Researcher: The target is a bacterial sugar phosphate isomerase/epimerase, and the starting design is a 75-residue minibinder.

Target sequence: MEILCSYCSAAKRLDEGPLPAIERYRSERLRALWRRGAASGTPLHILSGQFGLLTTASPIPWYDHLLDAREVDAMAARVAQDLRVLGVTAVRYHTASPEEAPDTAPYLAVMRAACAEAGVELTVVELEGDPE

Starting design: VKKKRYSEEEIRELVREIARMSPEERRRLLREIYEEYGREALLQFLEFDGGPMSKEEREKFFEVYDFVLRFLRSQ

Modelled complex:
Amino acid sequence: MEILCSYCSAAKRLDEGPLPAIERYRSERLRALWRRGAASGTPLHILSGQFGLLTTASPIPWYDHLLDAREVDAMAARVAQDLRVLGVTAVRYHTASPEEAPDTAPYLAVMRAACAEAGVELTVVELEGDPE
Amino acid sequence: VKKKRYSEEEIRELVREIARMSPEERRRLLREIYEEYGREALLQFLEFDGGPMSKEEREKFFEVYDFVLRFLRSQ
């Protein structure tokens, strides 16, 4: 299975209890990618700095965590397992350039390491527009 | 395995049915789907957002979501 993927968002709904990941994140970037994937039959998955690789439906609580460079190895191992469980074979990972958005660098490192470990084909696609 | 593509309404109905089942009944059904249609049929439950749902409907959906994910992890 091929997926679209992008990193999560700091802007989140504050609702108590779990929400589907696509509803938890207040991100037009993720919604635009979700619509693009729906049009082409390619599901969107979301890389969470807290929870690993999420589907748009994954139940998640509110949380406040920015993935740190020190966490990359552990998260990459988790995401590699997530890729295997979900049967993912190819990822098109959409990200802002780490040069322009440094907070995205640990997420990109996780995706590269996780896909390498799981034997998943990775294509990195630079986002245009708002990195949020 | 045979190919299976559920409609949105089929997923909604199956989620409601599974939510009413015992854990043993759930495992039996998911095993049958998995053996006949494979992992890709069950992944549709994980990718389905269901559109607008009440709090109660959402809780049932998440319970089924978690059960399907645990089943897939055990395969």
């Amino acid at each position: 299975m091929e997926i679209l993927c992008s990193y999560c968002s700091a802007a989140k709904r504050l609702d108590e209890g779990p929400l589907p990941a696509i509803e938890r994140y207040r991100s037009e970037r993720l919604r635009a990618l979700w619509r693009r994937g729906a049009a082409s039959g390619t599901p969107l998955h979301i890389l969470s700095g807290q929870f690993g690789l999420l589907t748009t439906a994954s139940p998640i609580p509110w949380y406040d965590h920015l993935l740190d460079a020190r966490e990359v190895d552990a998260m990459a191992a988790r995401v590699a397992q997530d890729l295997r469980v979900l049967g993912v074979t190819a990822v098109r990972y959409h990200t802002a350039s780490p040069e322009e958005a440094p907070d995205t660098a640990p997420y990109l490192a996780v995706m590269r390491a996780a896909c390498a470990e799981a034997g998943v084909e990775l294509t990195v696609v630079e986002l245009e527009g708002d990195p949020e | 395995v045979k190919k299976k593509r559920y409609s949105e309404e089929e997923i909604r109905e199956l989620v409601r049915e599974i939510a009413r089942m015992s854990p043993e009944e759930r495992r039996r059904l998911l095993r049958e789907i998995y053996e006949e249609y494979g992992r890709e049929a069950l992944l549709q439950f994980l990718e389905f957002d269901g559109g607008p749902m009440s709090k109660e409907e959402r809780e049932k959906f998440f319970e089924v979501y978690d059960f399907v994910l645990r089943f897939l992890r055990s395969q």

How does the design sit?

Modeller: It binds through its third and fourth helices and the loop between them. The binder's Phe62 and Tyr65 lie against proline-containing target loops, around Pro20 and Pro59. Its Arg39, Leu43 and Arg73 meet the target's Val85 and Leu86, at the end of a helix. All structures and outcomes here are computed predictions, not measurements.

Researcher: Does the binder substitution Phe62Tyr improve, impair or maintain binding?

Modeller: It is predicted to impair it severely. Phe62 rests against the target's Pro18, Leu19, Pro20 and Pro59, whereas the tyrosine variant has no reliable placement. That nonpolar patch may have little room or use for an added hydroxyl.

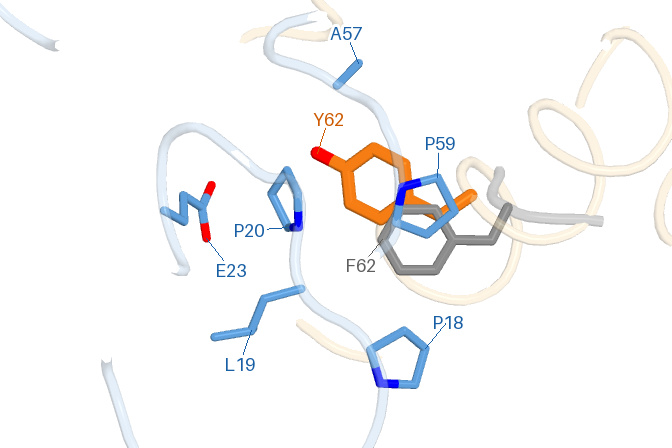
Phe62Tyr near the target's Pro18, Leu19, Pro20 and Pro59, with the old side chain gray, the new one orange and target residues blue. Throughout, dashed lines are the polar contacts of just the one model drawn; the description keeps to bonds found in a majority of the models.

Researcher: Is binding stronger or weaker with Tyr65Thr?

Modeller: Much weaker, by prediction. The binder's Tyr65 covers the target's Ala57, Ser58 and Pro59 and hydrogen-bonds to Thr55 and Ser58. With threonine, no dependable pose emerges. Although it keeps a hydroxyl, it is probably too short to replace the ring's broad contact.

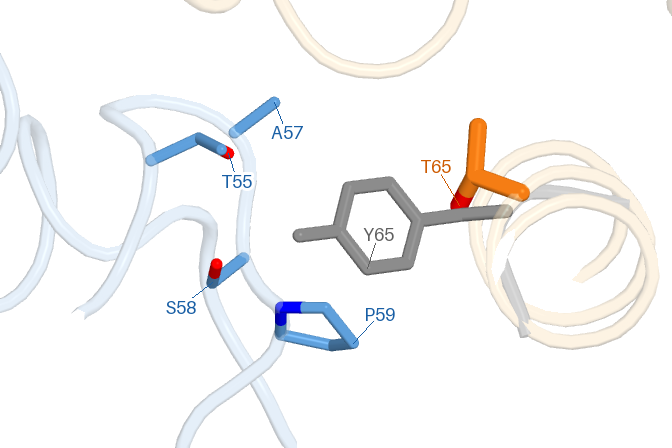
Tyr65Thr, overlaid on the earlier pose, beside the target's Thr55, Ala57, Ser58 and Pro59.

Researcher: What would you expect Leu46His + Arg73Val to do?

Modeller: I would expect it to weaken binding greatly. The binder's Leu46 makes a backbone hydrogen bond to the target's Thr55, and its Arg73 leans on the target's Val85. The variant cannot be placed with confidence, and either substitution could be responsible.

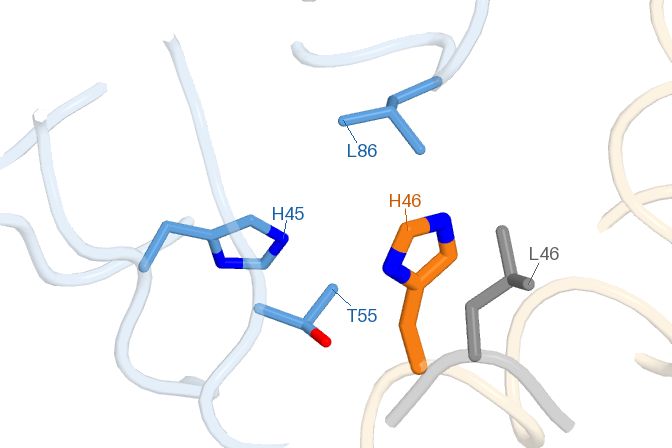
Leu46His with the target's His45, Thr55 and Leu86.

Researcher: If Leu46Ala + Glu47Asn were built, would it beat the running best?

Modeller: It is predicted to fall far short. Besides shrinking Leu46, this step changes its neighbour in the binder's third helix, Glu47, which only grazes the target's Met1 and Pro43. The resulting pose is uncertain, and the two effects cannot be separated.

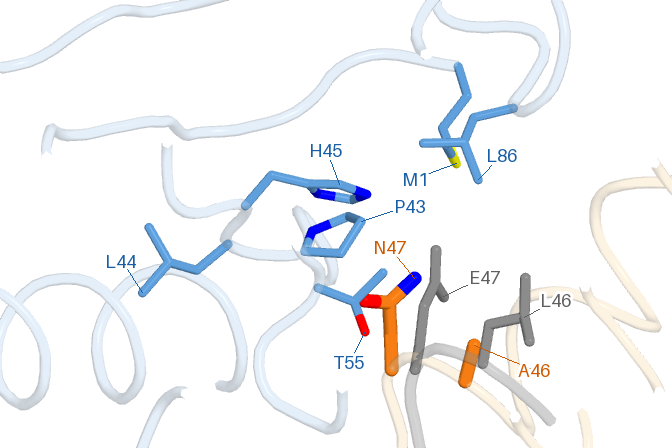
Leu46Ala + Glu47Asn near the target's Met1, Pro43, His45 and Thr55.

Researcher: What verdict would you give Leu43Ser + Leu46Pro?

Modeller: Very unfavourable; predicted binding drops and no convincing pose remains. The binder's Leu43 lies against the target's Leu86, a nonpolar contact that small, polar serine is ill suited to replace. Proline also tends to disrupt helices. Either could explain the loss.

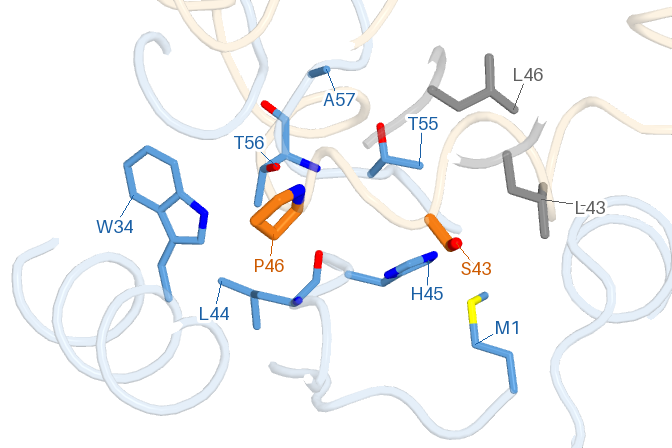
Leu43Ser + Leu46Pro, overlaid on the earlier pose, near the target's Met1, Leu44, His45 and Thr55.

Researcher: Is Phe62Trp a help, a hindrance or neither?

Modeller: A major hindrance in the prediction. Phenylalanine's fit against the target's Pro18, Leu19, Pro20 and Pro59 gives way to an unresolved pose. Together with the tyrosine result, this suggests that the site needs a particular shape, beyond simply an aromatic ring.

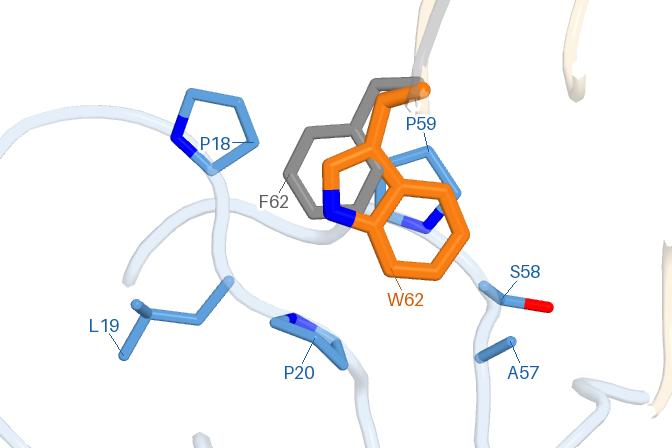
Phe62Trp, overlaid on the earlier pose, beside the target's Pro18, Leu19, Pro20 and Pro59.

Researcher: Does Leu46Val improve, impair or maintain binding?

Modeller: It is predicted to impair it badly, leaving no trustworthy pose. Leucine's bond to the target's Thr55 uses the backbone, which valine also has, so the contacts do not explain this. Perhaps leucine's shape and helix preference hold that backbone in place.

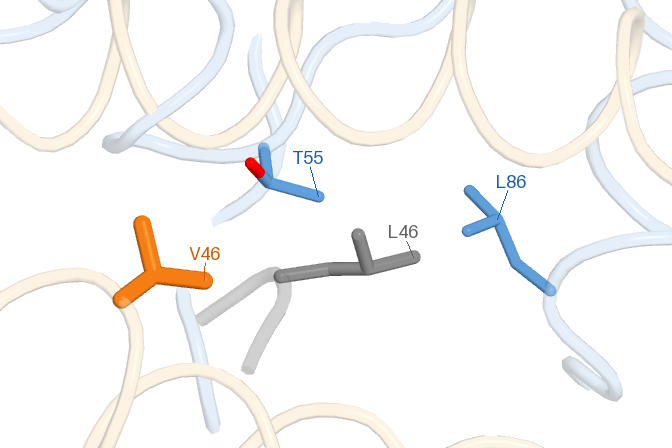
Leu46Val, overlaid on the earlier pose, with the target's Thr55 and Leu86.

Researcher: Stronger or weaker with Asp49His?

Modeller: Stronger, as modelled. In the binder's loop, Asp49 touches just the target's Trp34. Histidine keeps that contact and reaches Pro20, Ile22, Glu23, Thr56 and Ala57, although the binder's Phe61 loses touch with Ala57. A largely neutral ring plausibly suits this partly nonpolar surface better than a short acid near Glu23. This variant becomes the running best.

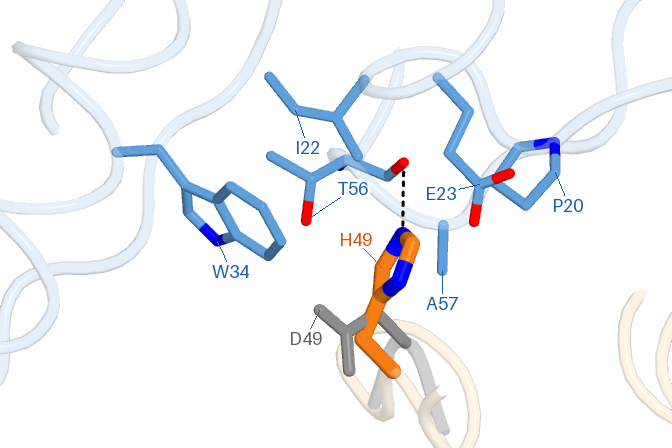
Asp49His among the target's Pro20, Ile22, Glu23, Trp34, Thr56 and Ala57.

Researcher: What do you expect from Glu47Tyr + Arg58Tyr?

Modeller: I expect it to strengthen binding. Where the binder's Glu47 meets only the target's Pro43, Tyr47 lies across Pro43, His45 and Thr55 and hydrogen-bonds to His45. The binder's Tyr58 stays on the target's Pro20 but trades arginine's salt bridge with Glu23 for a hydrogen bond.

Elsewhere, the binder's Phe48 picks up the target's Pro20, Ile22 and Glu23, while its His49 leaves Trp34. This step alone cannot apportion the credit. Both tyrosines join His49 in the running best.

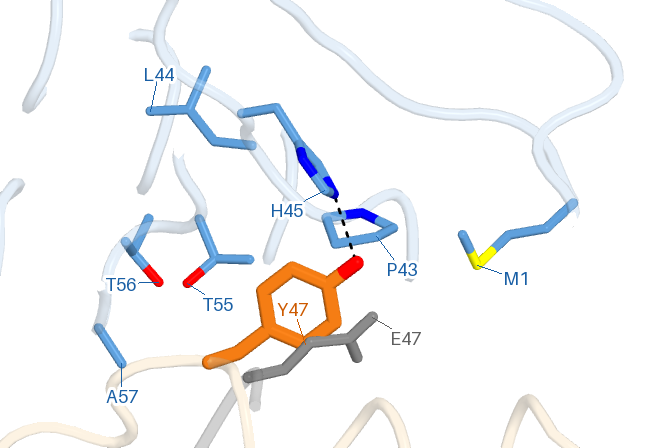
Glu47Tyr beside the target's Pro43, His45 and Thr55.

Researcher: Would a Tyr65Phe variant beat the running best?

Modeller: Probably not; they are predicted to be about even. Phenylalanine still covers the target's Ala57, Ser58 and Pro59, without the hydrogen bond to Ser58. The binder's His49 regains Trp34, and its Phe48 loses its new contacts. Set beside the threonine result, this suggests that the ring matters more than the hydroxyl. Tyr65 stays.

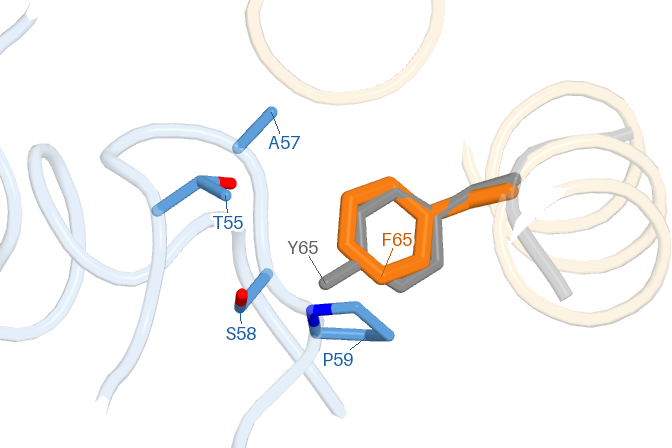
Tyr65Phe against the target's Ala57, Ser58 and Pro59.

Researcher: What is your verdict on Met21Leu?

Modeller: Neutral; predicted binding is essentially flat. This position is in a binder loop, and neither side chain makes a lasting contact with the target, so little change is unsurprising. Met21 is kept.

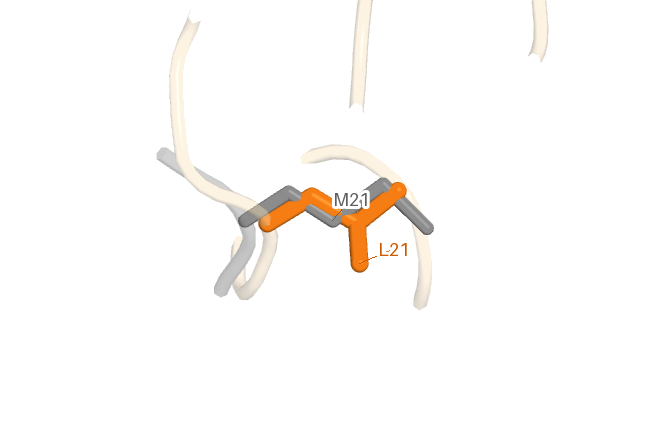
Met21Leu, with no target residue near enough to be drawn.

Researcher: Is Arg73Val on its own a help, a hindrance or neither?

Modeller: A large predicted hindrance. The binder's Arg73 reaches the target's Val85 from the fourth helix, and with valine the pose becomes unreliable. Arginine's length, and perhaps its charge near the target's Asp82, seem important. This substitution may also have contributed to the loss with Leu46His + Arg73Val.

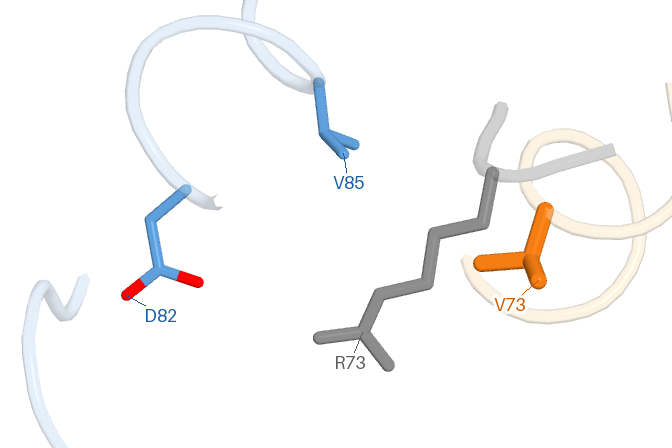
Arg73Val near the target's Asp82 and Val85.

Researcher: Does Phe62Met improve, impair or maintain binding?

Modeller: It is predicted to impair it greatly. Methionine holds the target's Pro18 and Pro59 but misses Leu19 and Pro20, and the binder shifts. Its Phe48 comes away, while its His49 regains Trp34 and its Arg73 forms a salt bridge with Asp82. A flexible nonpolar chain apparently cannot stand in for the flat phenyl ring.

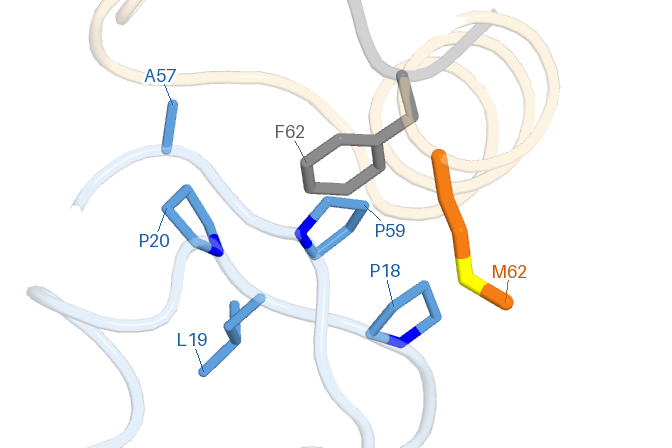
Phe62Met beside the target's Pro18, Leu19, Pro20 and Pro59.

Researcher: And Phe62Tyr, now on the running best: stronger or weaker?

Modeller: Weaker in the prediction, though by less than before. This time there is a pose, in which tyrosine retains the target's Pro59 but loses Pro18, Leu19 and Pro20. The binder's His49 gains Trp34 and a hydrogen bond to Thr56, while its Phe48 disengages. Phenylalanine again seems the closer fit, and it stays.

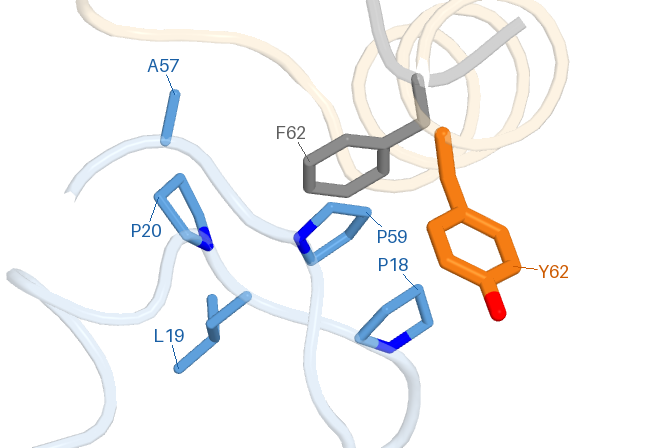
Phe62Tyr with the target's Pro18, Leu19, Pro20 and Pro59.

Researcher: What would you expect Tyr58Arg to do?

Modeller: It is predicted to strengthen binding. The restored arginine still rests on the target's Pro20, and a salt bridge with Glu23 replaces tyrosine's hydrogen bond, so charge pairing probably helps. The binder's His49 gains Trp34 and a hydrogen bond to Thr56, and its Arg39 reaches Gly87. Its Phe48 loses contact, evidently an affordable loss.

This becomes the running best. It differs from the Asp49His design only by Glu47Tyr, which identifies Tyr47 as the useful half of that earlier pair.

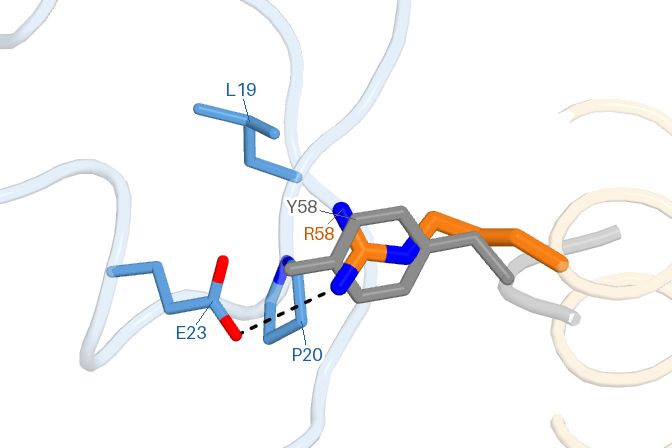
Tyr58Arg beside the target's Leu19, Pro20 and Glu23.

Researcher: Would Arg39Asn + Arg58Tyr beat the running best?

Modeller: No, it is predicted to fall short. The binder's Arg39 hydrogen-bonds to the backbone of the target's Val85 and lies along Leu86 and Gly87, whereas asparagine only bonds to the Leu86 backbone. Tyr58 keeps the target's Pro20 but loses Glu23, and the binder's His49 exchanges Thr56 for Pro20. Since tyrosine at 58 is already the less favoured choice, asparagine's own effect is unclear.

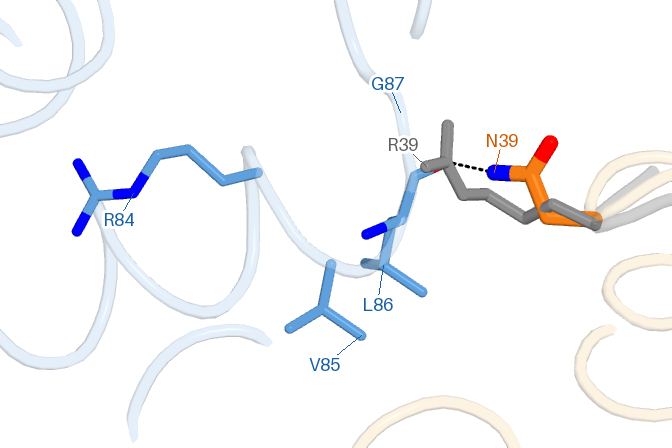
Arg39Asn near the target's Arg84, Val85, Leu86 and Gly87.

Researcher: Which design comes out best overall?

Modeller: The starting design with Glu47Tyr + Asp49His. It has a confidently modelled interface and far better predicted binding than the start.

Final design: VKKKRYSEEEIRELVREIARMSPEERRRLLREIYEEYGREALLQFLYFHGGPMSKEEREKFFEVYDFVLRFLRSQ

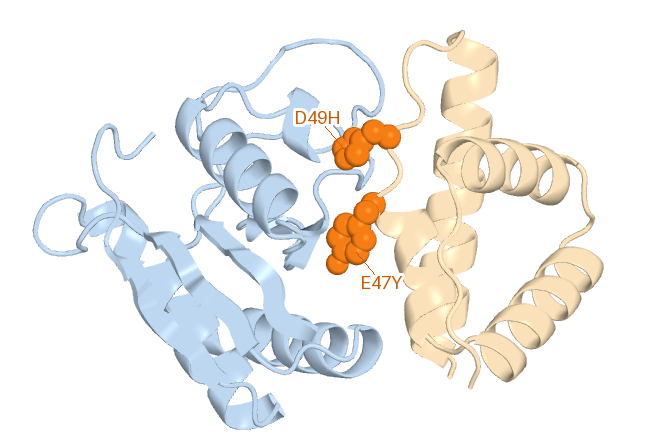
The whole final complex, with the target pale blue, the binder pale orange and the side chains that differ from the start as orange spheres.

Researcher: So what does this target want from a binder?

Modeller: The predictions favour well-fitted rings on the binder: phenylalanine at 62 against the target's Pro18, Leu19, Pro20 and Pro59, and tyrosine or phenylalanine at 65 over its Ala57 to Pro59. They also prefer rings to the original acids at 47 and 49, with tyrosine hydrogen-bonding to the target's His45 and histidine nestling against its Trp34, Thr56 and Ala57.

Long, positive side chains are favoured near the target's acids, with the binder's Arg58 pairing with Glu23, and its Arg73 pairing with Asp82 while touching Val85. Leucine is the choice at binder position 46, whose backbone bonds to the target's Thr55. The binder's Arg39 and Leu43 cover the area around the target's Leu86, though neither is changed on its own.

The predictions argue against tyrosine, tryptophan or methionine at 62, tyrosine in place of arginine at 58, and short, branched replacements such as valine at 46 or 73 and threonine at 65.